# Side-chain swaps in a minibinder against a lysozyme inhibitor

A lysine at the start of a short helix, with a loop tryptophan nearby, marks this site on the inhibitor of g-type lysozyme from Pasteurellaceae. A 64-residue minibinder was modelled against it. All structures and effects described here are computational predictions, untested by experiment.

Target sequence: MNVKFKQLFMATFTGLAVLSAASVANAQDCKVTDVKFKKGAYSASYNGKIKGWQCVSYKFFAKQGQTLNVNLTTKGNAESILYGDNDFTEGQPYLLPKTGSYEVRVLQPKAAAIKNKLSSYKMNIEIK

Starting binder: NALAAALDEDAEELDLMRDYVVGYARGERGSRRVREFERRFPSPDSDDYYQVDRRRLERALAAQ

A model of the two together, with the target as the first chain:
């Protein structure tokens, strides 16, 4: 039974402790950056570095029917995903399916992350 | 081995990664190869890292 002290507050119980397993919350704690466009602009560029399991979350609000286009280059293994959306592909325009908050996350593949690799990237986010 | 170098993985890790991506996409998350990959690479979030691994593999294949 493993108890993770740092985020352990979900105890329920039965006569075994629990341990609840304490599963730590599975959502990653990415560093958050709010996407900002200059007046009249539809895109913004960001540079960054991630090491290991680090991630960066680029948050923005968008309306259903707007088109997201993300282009990322990397020295290393950085990749972008759209959180919670399996149909997004970096480098291809993506029609946003709902109005609300979105997150583009930058991470690296498991094999690079577990080896504690350092990856740098430049990313352009365009929303029209 | 060029694909393994592009992904910063050895050939055995690459084969396991392929089996993981295919199995995860098919909903076969209990299969031996998916379980083995997840045990070897315990990530903070399985859905995020599936998407990352899949996209990395797709990008590398498209570059060939």
């Amino acid at each position: 039974m493993n108890v993770k002290f740092k985020q352990l507050f979900m105890a329920t119980f039965t006569g075994l402790a629990v341990l609840s397993a304490a599963s730590v919350a599975n959502a990653q704690d990415c560093k958050v950056t709010d996407v900002k466009f200059k007046k009249g602009a539809y895109s913004a560029s960001y540079n960054g570095k991630i090491k290991g399991w680090q991630c960066v979350s680029y948050k923005f609000f968008a309306k259903q029917g707007q088109t997201l286009n993300v282009n990322l280059t990397t020295k290393g293994n950085a990749e972008s995903i759209l959180y919670g959306d399996n149909d997004f592909t970096e480098g291809q325009p993506y029609l946003l399916p709902k109005t609300g908050s979105y997150e583009v996350r930058v991470l690296q593949p498991k094999a690079a992350a577990i080896k504690n690799k350092l990856s740098s990237y430049k990313m352009n986010i365009e929303i029209k | 081995n060029a694909l393994a170098a592009a992904l910063d993985e050895d050939a055995e890790e690459l084969d396991l990664m392929r089996d993981y991506v295919v199995g995860y996409a098919r909903g076969e998350r209990g299969s031996r190869r998916v379980r083995e990959f997840e045990r070897r690479f315990p990530s903070p979030d399985s859905d995020d890292y599936y998407q990352v691994d899949r996209r990395r593999l797709e990008r590398a294949l498209a570059a060939q």

The binder's Tyr20, Phe37, Phe41, Ser43, Tyr49 and Asp53 initially surrounded that lysine, Lys110. Its fourth helix set Val52 against target Leu107 and Pro109, and extended arginines toward target Asn77, Glu79, Asn86 and Glu90.

Each mutant was compared with its parent, the best design at that point. All swaps were in the binder, and residues numbered above 64 always belong to the target.

## 1. Y20W and D53R

Together, Y20W and D53R weakened the modelled interaction. Binder Tyr20 had hydrogen-bonded to Lys110, and binder Asp53 to that lysine's backbone. The mutant could not be placed reliably. An arginine beside a lysine may be repelled, but neither swap was tried alone.

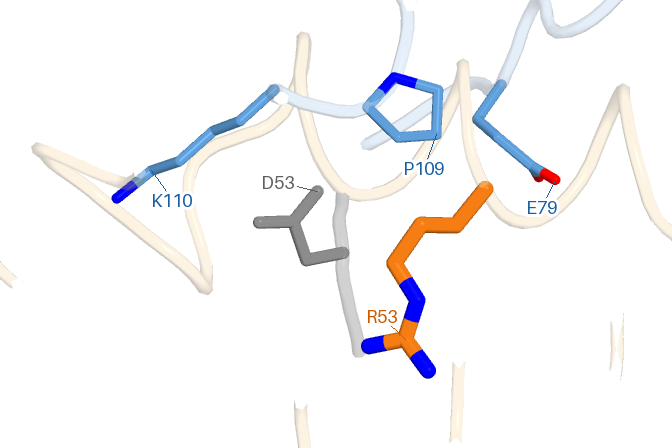
D53R laid onto the parent's pose, with the old side chain gray, the new one orange, and target Glu79, Pro109 and Lys110 blue. These views use one predicted model apiece and draw its polar contacts as dashes; the text counts only contacts that most of the models share.

## 2. R54S

The modelled interaction became weaker with R54S. From the fourth helix, binder Arg54 had hydrogen-bonded to the Asn86 backbone. Serine was probably too short to do so, although no dependable pose confirmed this.

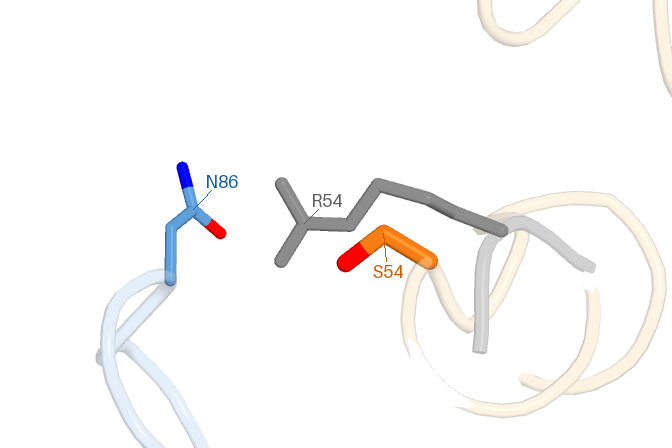
R54S overlaid on the parent's pose beside target Asn86.

## 3. D45Q and D53V

Pairing D45Q with D53V gave a weaker predicted interaction. Binder Asp45 had only grazed target Asn26 and Gln28, whereas binder Asp53 had made a hydrogen bond that a valine side chain cannot. That suggested a cause, but the pose was uncertain and the swaps were not separated.

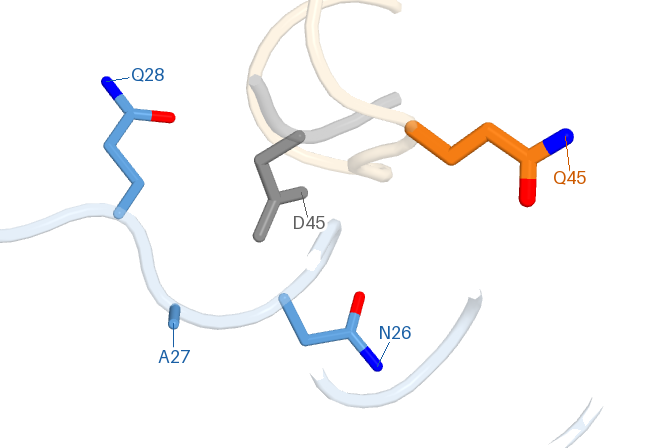
D45Q near target Asn26, Ala27 and Gln28.

## 4. E38Y

E38Y left the modelled interaction about the same. In the third helix, tyrosine rested against Lys110, which glutamate had scarcely reached. Binder Arg55 gained a salt bridge to Glu79, while binder Phe41 lost touch with Ala111. Such gains and losses may have cancelled, and the parent was kept.

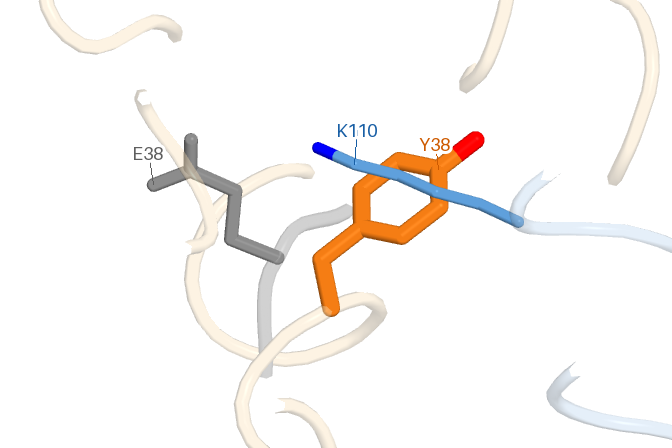
E38Y beside target Lys110, with the parent overlaid on the new pose.

## 5. D45N

With D45N, the predicted strength was essentially unchanged. The neutral loop asparagine settled against target Gln28. Binder Phe41 and Tyr49 gained hydrogen bonds, but Lys110 lost its bond to binder Tyr20 and its packing against both phenylalanines. This apparently even trade was not carried forward.

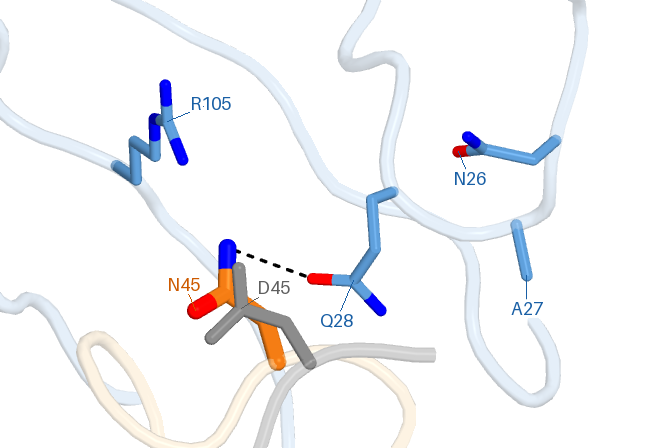
D45N with target Asn26, Gln28 and Arg105.

## 6. D53F

On its own, D53F made the modelled interaction weaker, and no clear pose emerged. A phenyl ring cannot replace aspartate's hydrogen bond to the Lys110 backbone, and it may also have crowded the site.

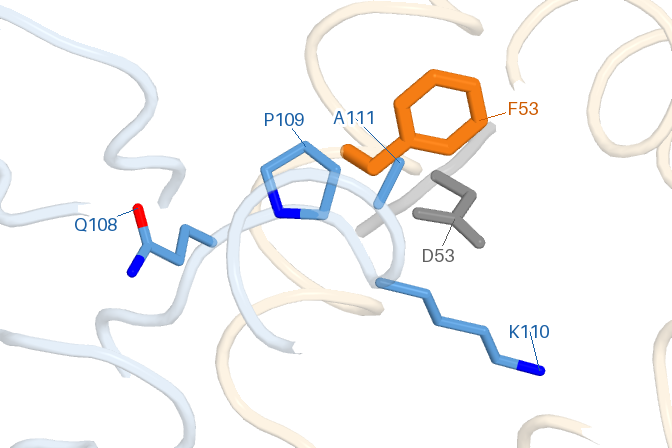
D53F overlaid on the parent's pose near target Pro109, Lys110 and Ala111.

## 7. E9Y and Q51R

Together, E9Y and Q51R made the modelled interaction much stronger. Binder Tyr9 lay against Ala111, which the loop glutamate had hardly touched. In the fourth helix, Arg51 preserved glutamine's contact with Ile81 and hydrogen bond to Asn86 while also reaching Gly84. Binder Arg54 gained packing against Asn86.

Arginine's reach may have suited this target loop, and tyrosine offered alanine a less polar neighbour, but their contributions could not be separated. The double mutant became the parent.

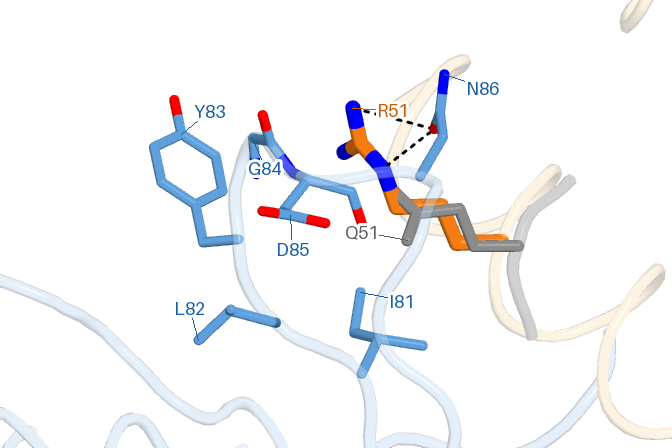
Q51R with target Ile81, Gly84, Asp85 and Asn86.

## 8. P42I and S43A

A much weaker predicted interaction followed P42I with S43A. In the binder's loop, Pro42 had brushed target Trp53 and Ile114, while Ser43 had leaned on target Trp53 and Lys110. Losing proline's rigidity or serine's hydroxyl may have reshaped the loop, though no trustworthy pose showed how.

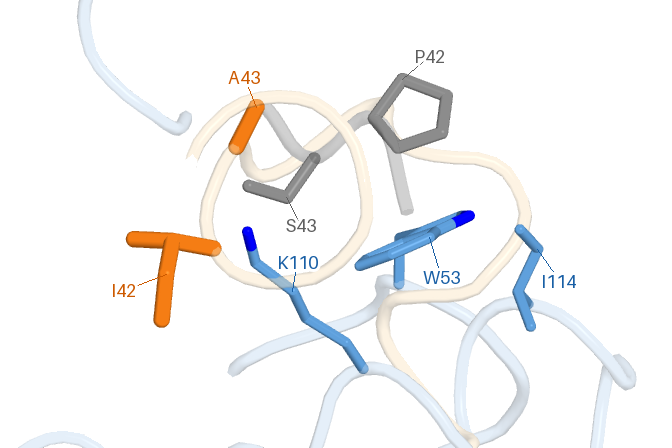
P42I and S43A overlaid on the parent's pose near target Trp53, Lys110 and Ile114.

## 9. F41Q and P42L

Combining F41Q and P42L greatly weakened the modelled interaction, leaving the pose unresolved. Binder Phe41 had packed against Lys110 and Ile114, a job for which polar glutamine seemed poorly suited. However, the neighbouring proline was again removed, so the cause remained ambiguous.

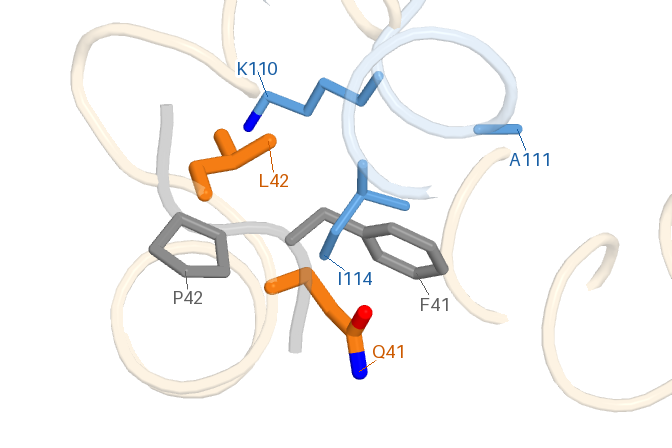
F41Q and P42L overlaid on the parent's pose near target Lys110, Ala111 and Ile114.

## 10. Y9Q

The modelled interaction grew stronger with Y9Q. Glutamine still lay against Ala111, so that contact did not require a ring. The backbone of binder Asp8 gained a hydrogen bond to Lys115, and binder Asp53 met Pro109. Perhaps the slimmer side chain let the loop settle closer. This mutant, carrying Gln9 and Arg51, became the parent.

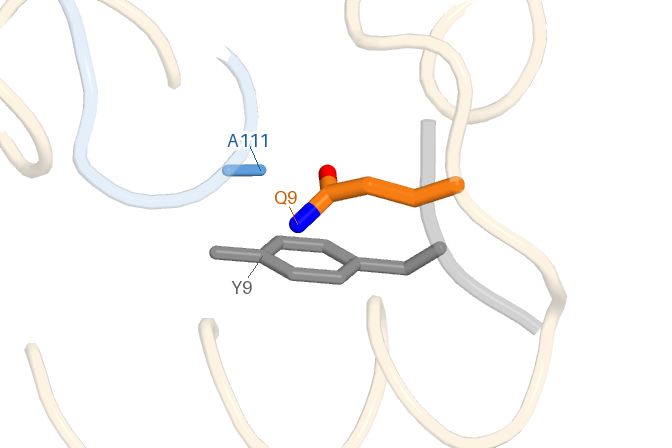
Y9Q beside target Ala111.

## 11. D53E

D53E weakened the predicted interaction. Glutamate retained the contacts with Pro109 and Lys110, including the backbone hydrogen bond, and binder Leu7 gained packing. However, binder Tyr49 lost its bond to target Trp53, and binder Arg56 lost its polar links to Asn77 and Glu79. One extra methylene apparently disturbed the neighbours even though the charge was conserved.

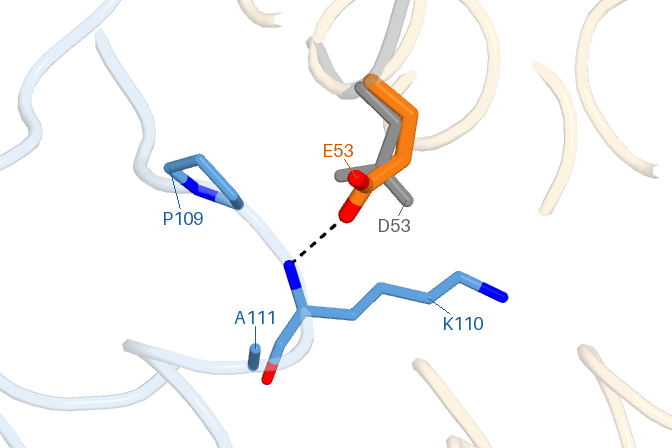
D53E near target Pro109, Lys110 and Ala111, with the parent overlaid on the new pose.

## 12. F41M

After F41M, the modelled interaction was far weaker, with no reliable placement. Binder Phe41 had covered Lys110, Ala111 and Ile114. Because methionine is also hydrophobic, the ring's broad, rigid shape probably mattered.

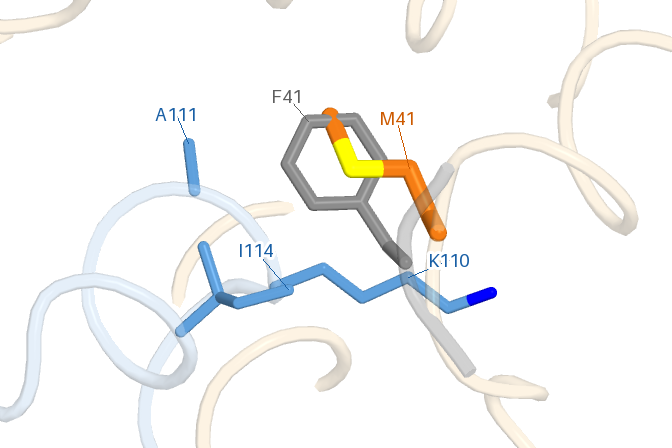
F41M overlaid on the parent's pose near target Lys110, Ala111 and Ile114.

## 13. R59Y

R59Y produced a much weaker predicted interaction and an uncertain pose. Late in the fourth helix, binder Arg59 had formed salt bridges with both Glu79 and Glu90. Neutral tyrosine presumably served this acidic pair poorly.

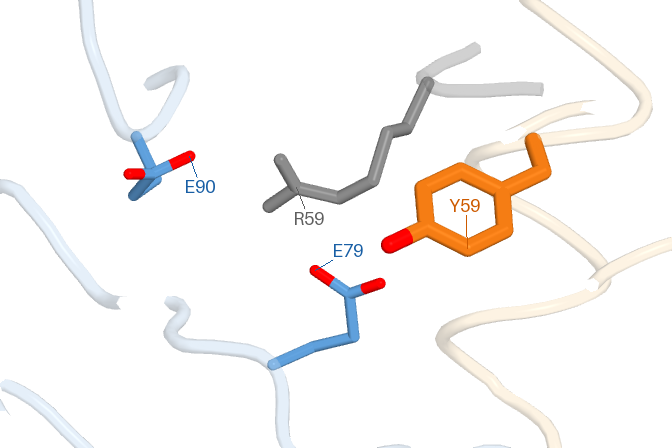
R59Y overlaid on the parent's pose beside target Glu79 and Glu90.

## 14. F37K and R54N

The modelled interaction weakened sharply when F37K accompanied R54N. Binder Phe37 had rested on Lys110, where a second lysine could be repelled. Asparagine may also have fallen short of arginine's contacts with Asn86. With two swaps and no credible pose, neither could be singled out.

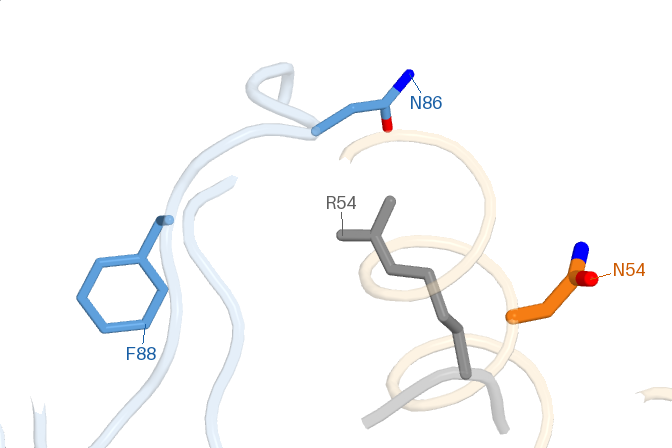
R54N overlaid on the parent's pose near target Asn86 and Phe88.

## 15. V52F

V52F left the predicted interaction far weaker. Binder Val52 had nestled among Glu79, Ile81, Leu107, Gln108 and Pro109. The mutant found no convincing fit, probably because this hollow could not accommodate a ring.

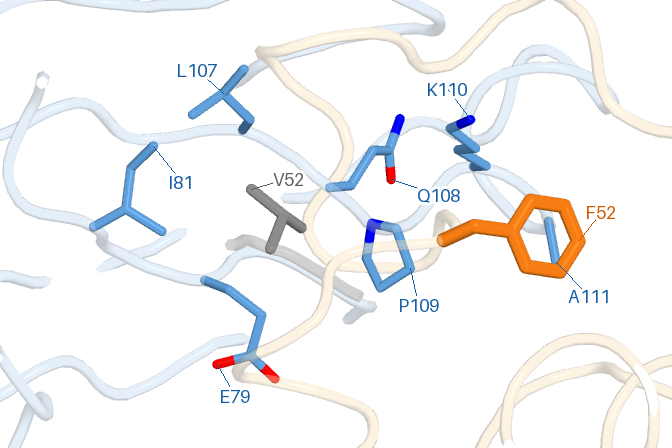
V52F overlaid on the parent's pose among target Glu79, Ile81, Leu107, Gln108 and Pro109.

## 16. Y49R

With Y49R, the modelled interaction became much weaker and the pose doubtful. Binder Tyr49 had lain against target Trp53, Leu107 and Lys110 while hydrogen-bonding to the tryptophan's backbone. Arginine likely sacrificed that aromatic packing and brought positive charge too near the lysine.

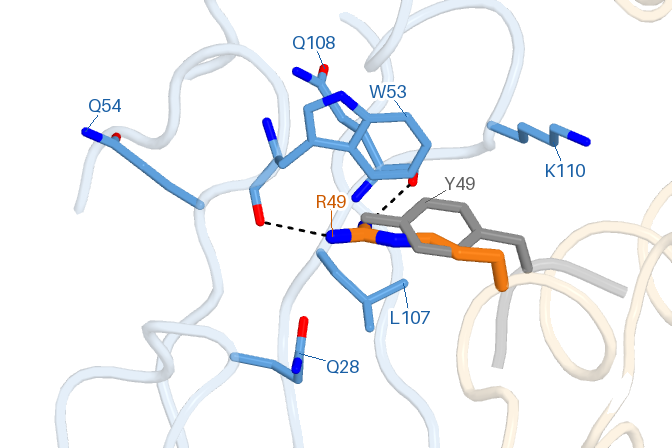
Y49R with target Trp53, Leu107 and Lys110.

## 17. R56A

The R56A swap greatly weakened the predicted interaction. Binder Arg56 had combined a hydrogen bond to Asn77, a salt bridge to Glu79 and packing against Pro109. A methyl group can make neither polar link, which plausibly explained why no firm pose was found.

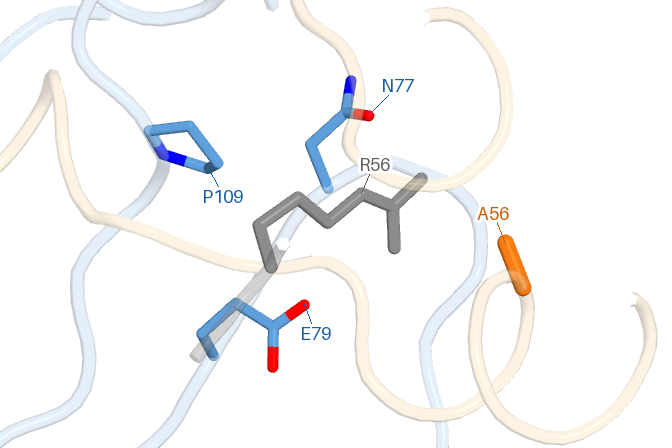
R56A overlaid on the parent's pose near target Asn77, Glu79 and Pro109.

## 18. R54E

A far weaker modelled interaction resulted from R54E, again without a dependable pose. Binder Arg54 had lain against Asn86 and bonded to its backbone. Alongside the serine and asparagine mutants, this suggested a preference for a long, positively charged hydrogen-bond donor.

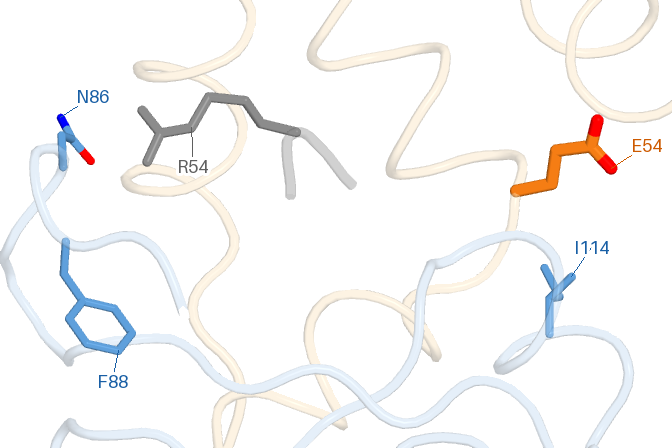
R54E overlaid on the parent's pose near target Asn86 and Phe88.

## What the target favored

Mutant 10 was the best design. It differed from the start by E9Q and Q51R, and its predicted interaction was much stronger.

Final binder: NALAAALDQDAEELDLMRDYVVGYARGERGSRRVREFERRFPSPDSDDYYRVDRRRLERALAAQ

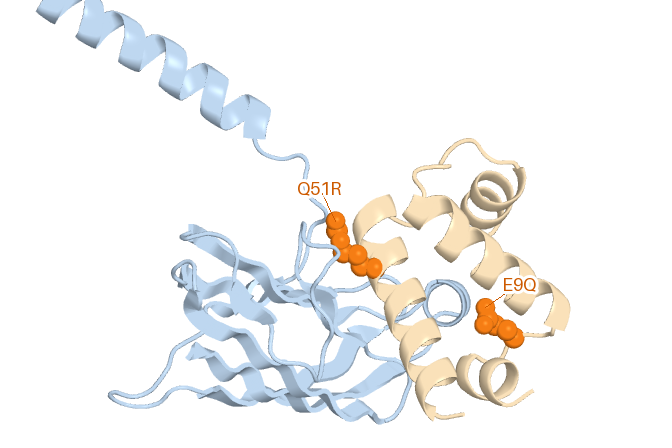
The final complex, with the target pale blue, the binder pale orange, and the E9Q and Q51R side chains as orange spheres.

Around target Lys110 and Trp53, the predictions favored aromatic rings at binder positions 41 and 49. They also favored a compact hydrophobe at binder position 52 and a short hydrogen-bond acceptor, aspartate, at 53. Binder arginines 56 and 59 suited the acidic patch of Glu79 and Glu90, while Arg54 suited the Asn86 loop. Binder Arg51 reached that loop too, although its benefit was never isolated. At binder position 9, glutamine was preferred to tyrosine.

The predictions disfavored adding bulk at binder positions 52 or 53, giving up either aromatic ring, and replacing arginines 54, 56 or 59. Less certainly, they argued against positive charge beside Lys110 and against altering the binder's Pro42 and Ser43. Added contact at binder positions 38 and 45 brought no predicted gain.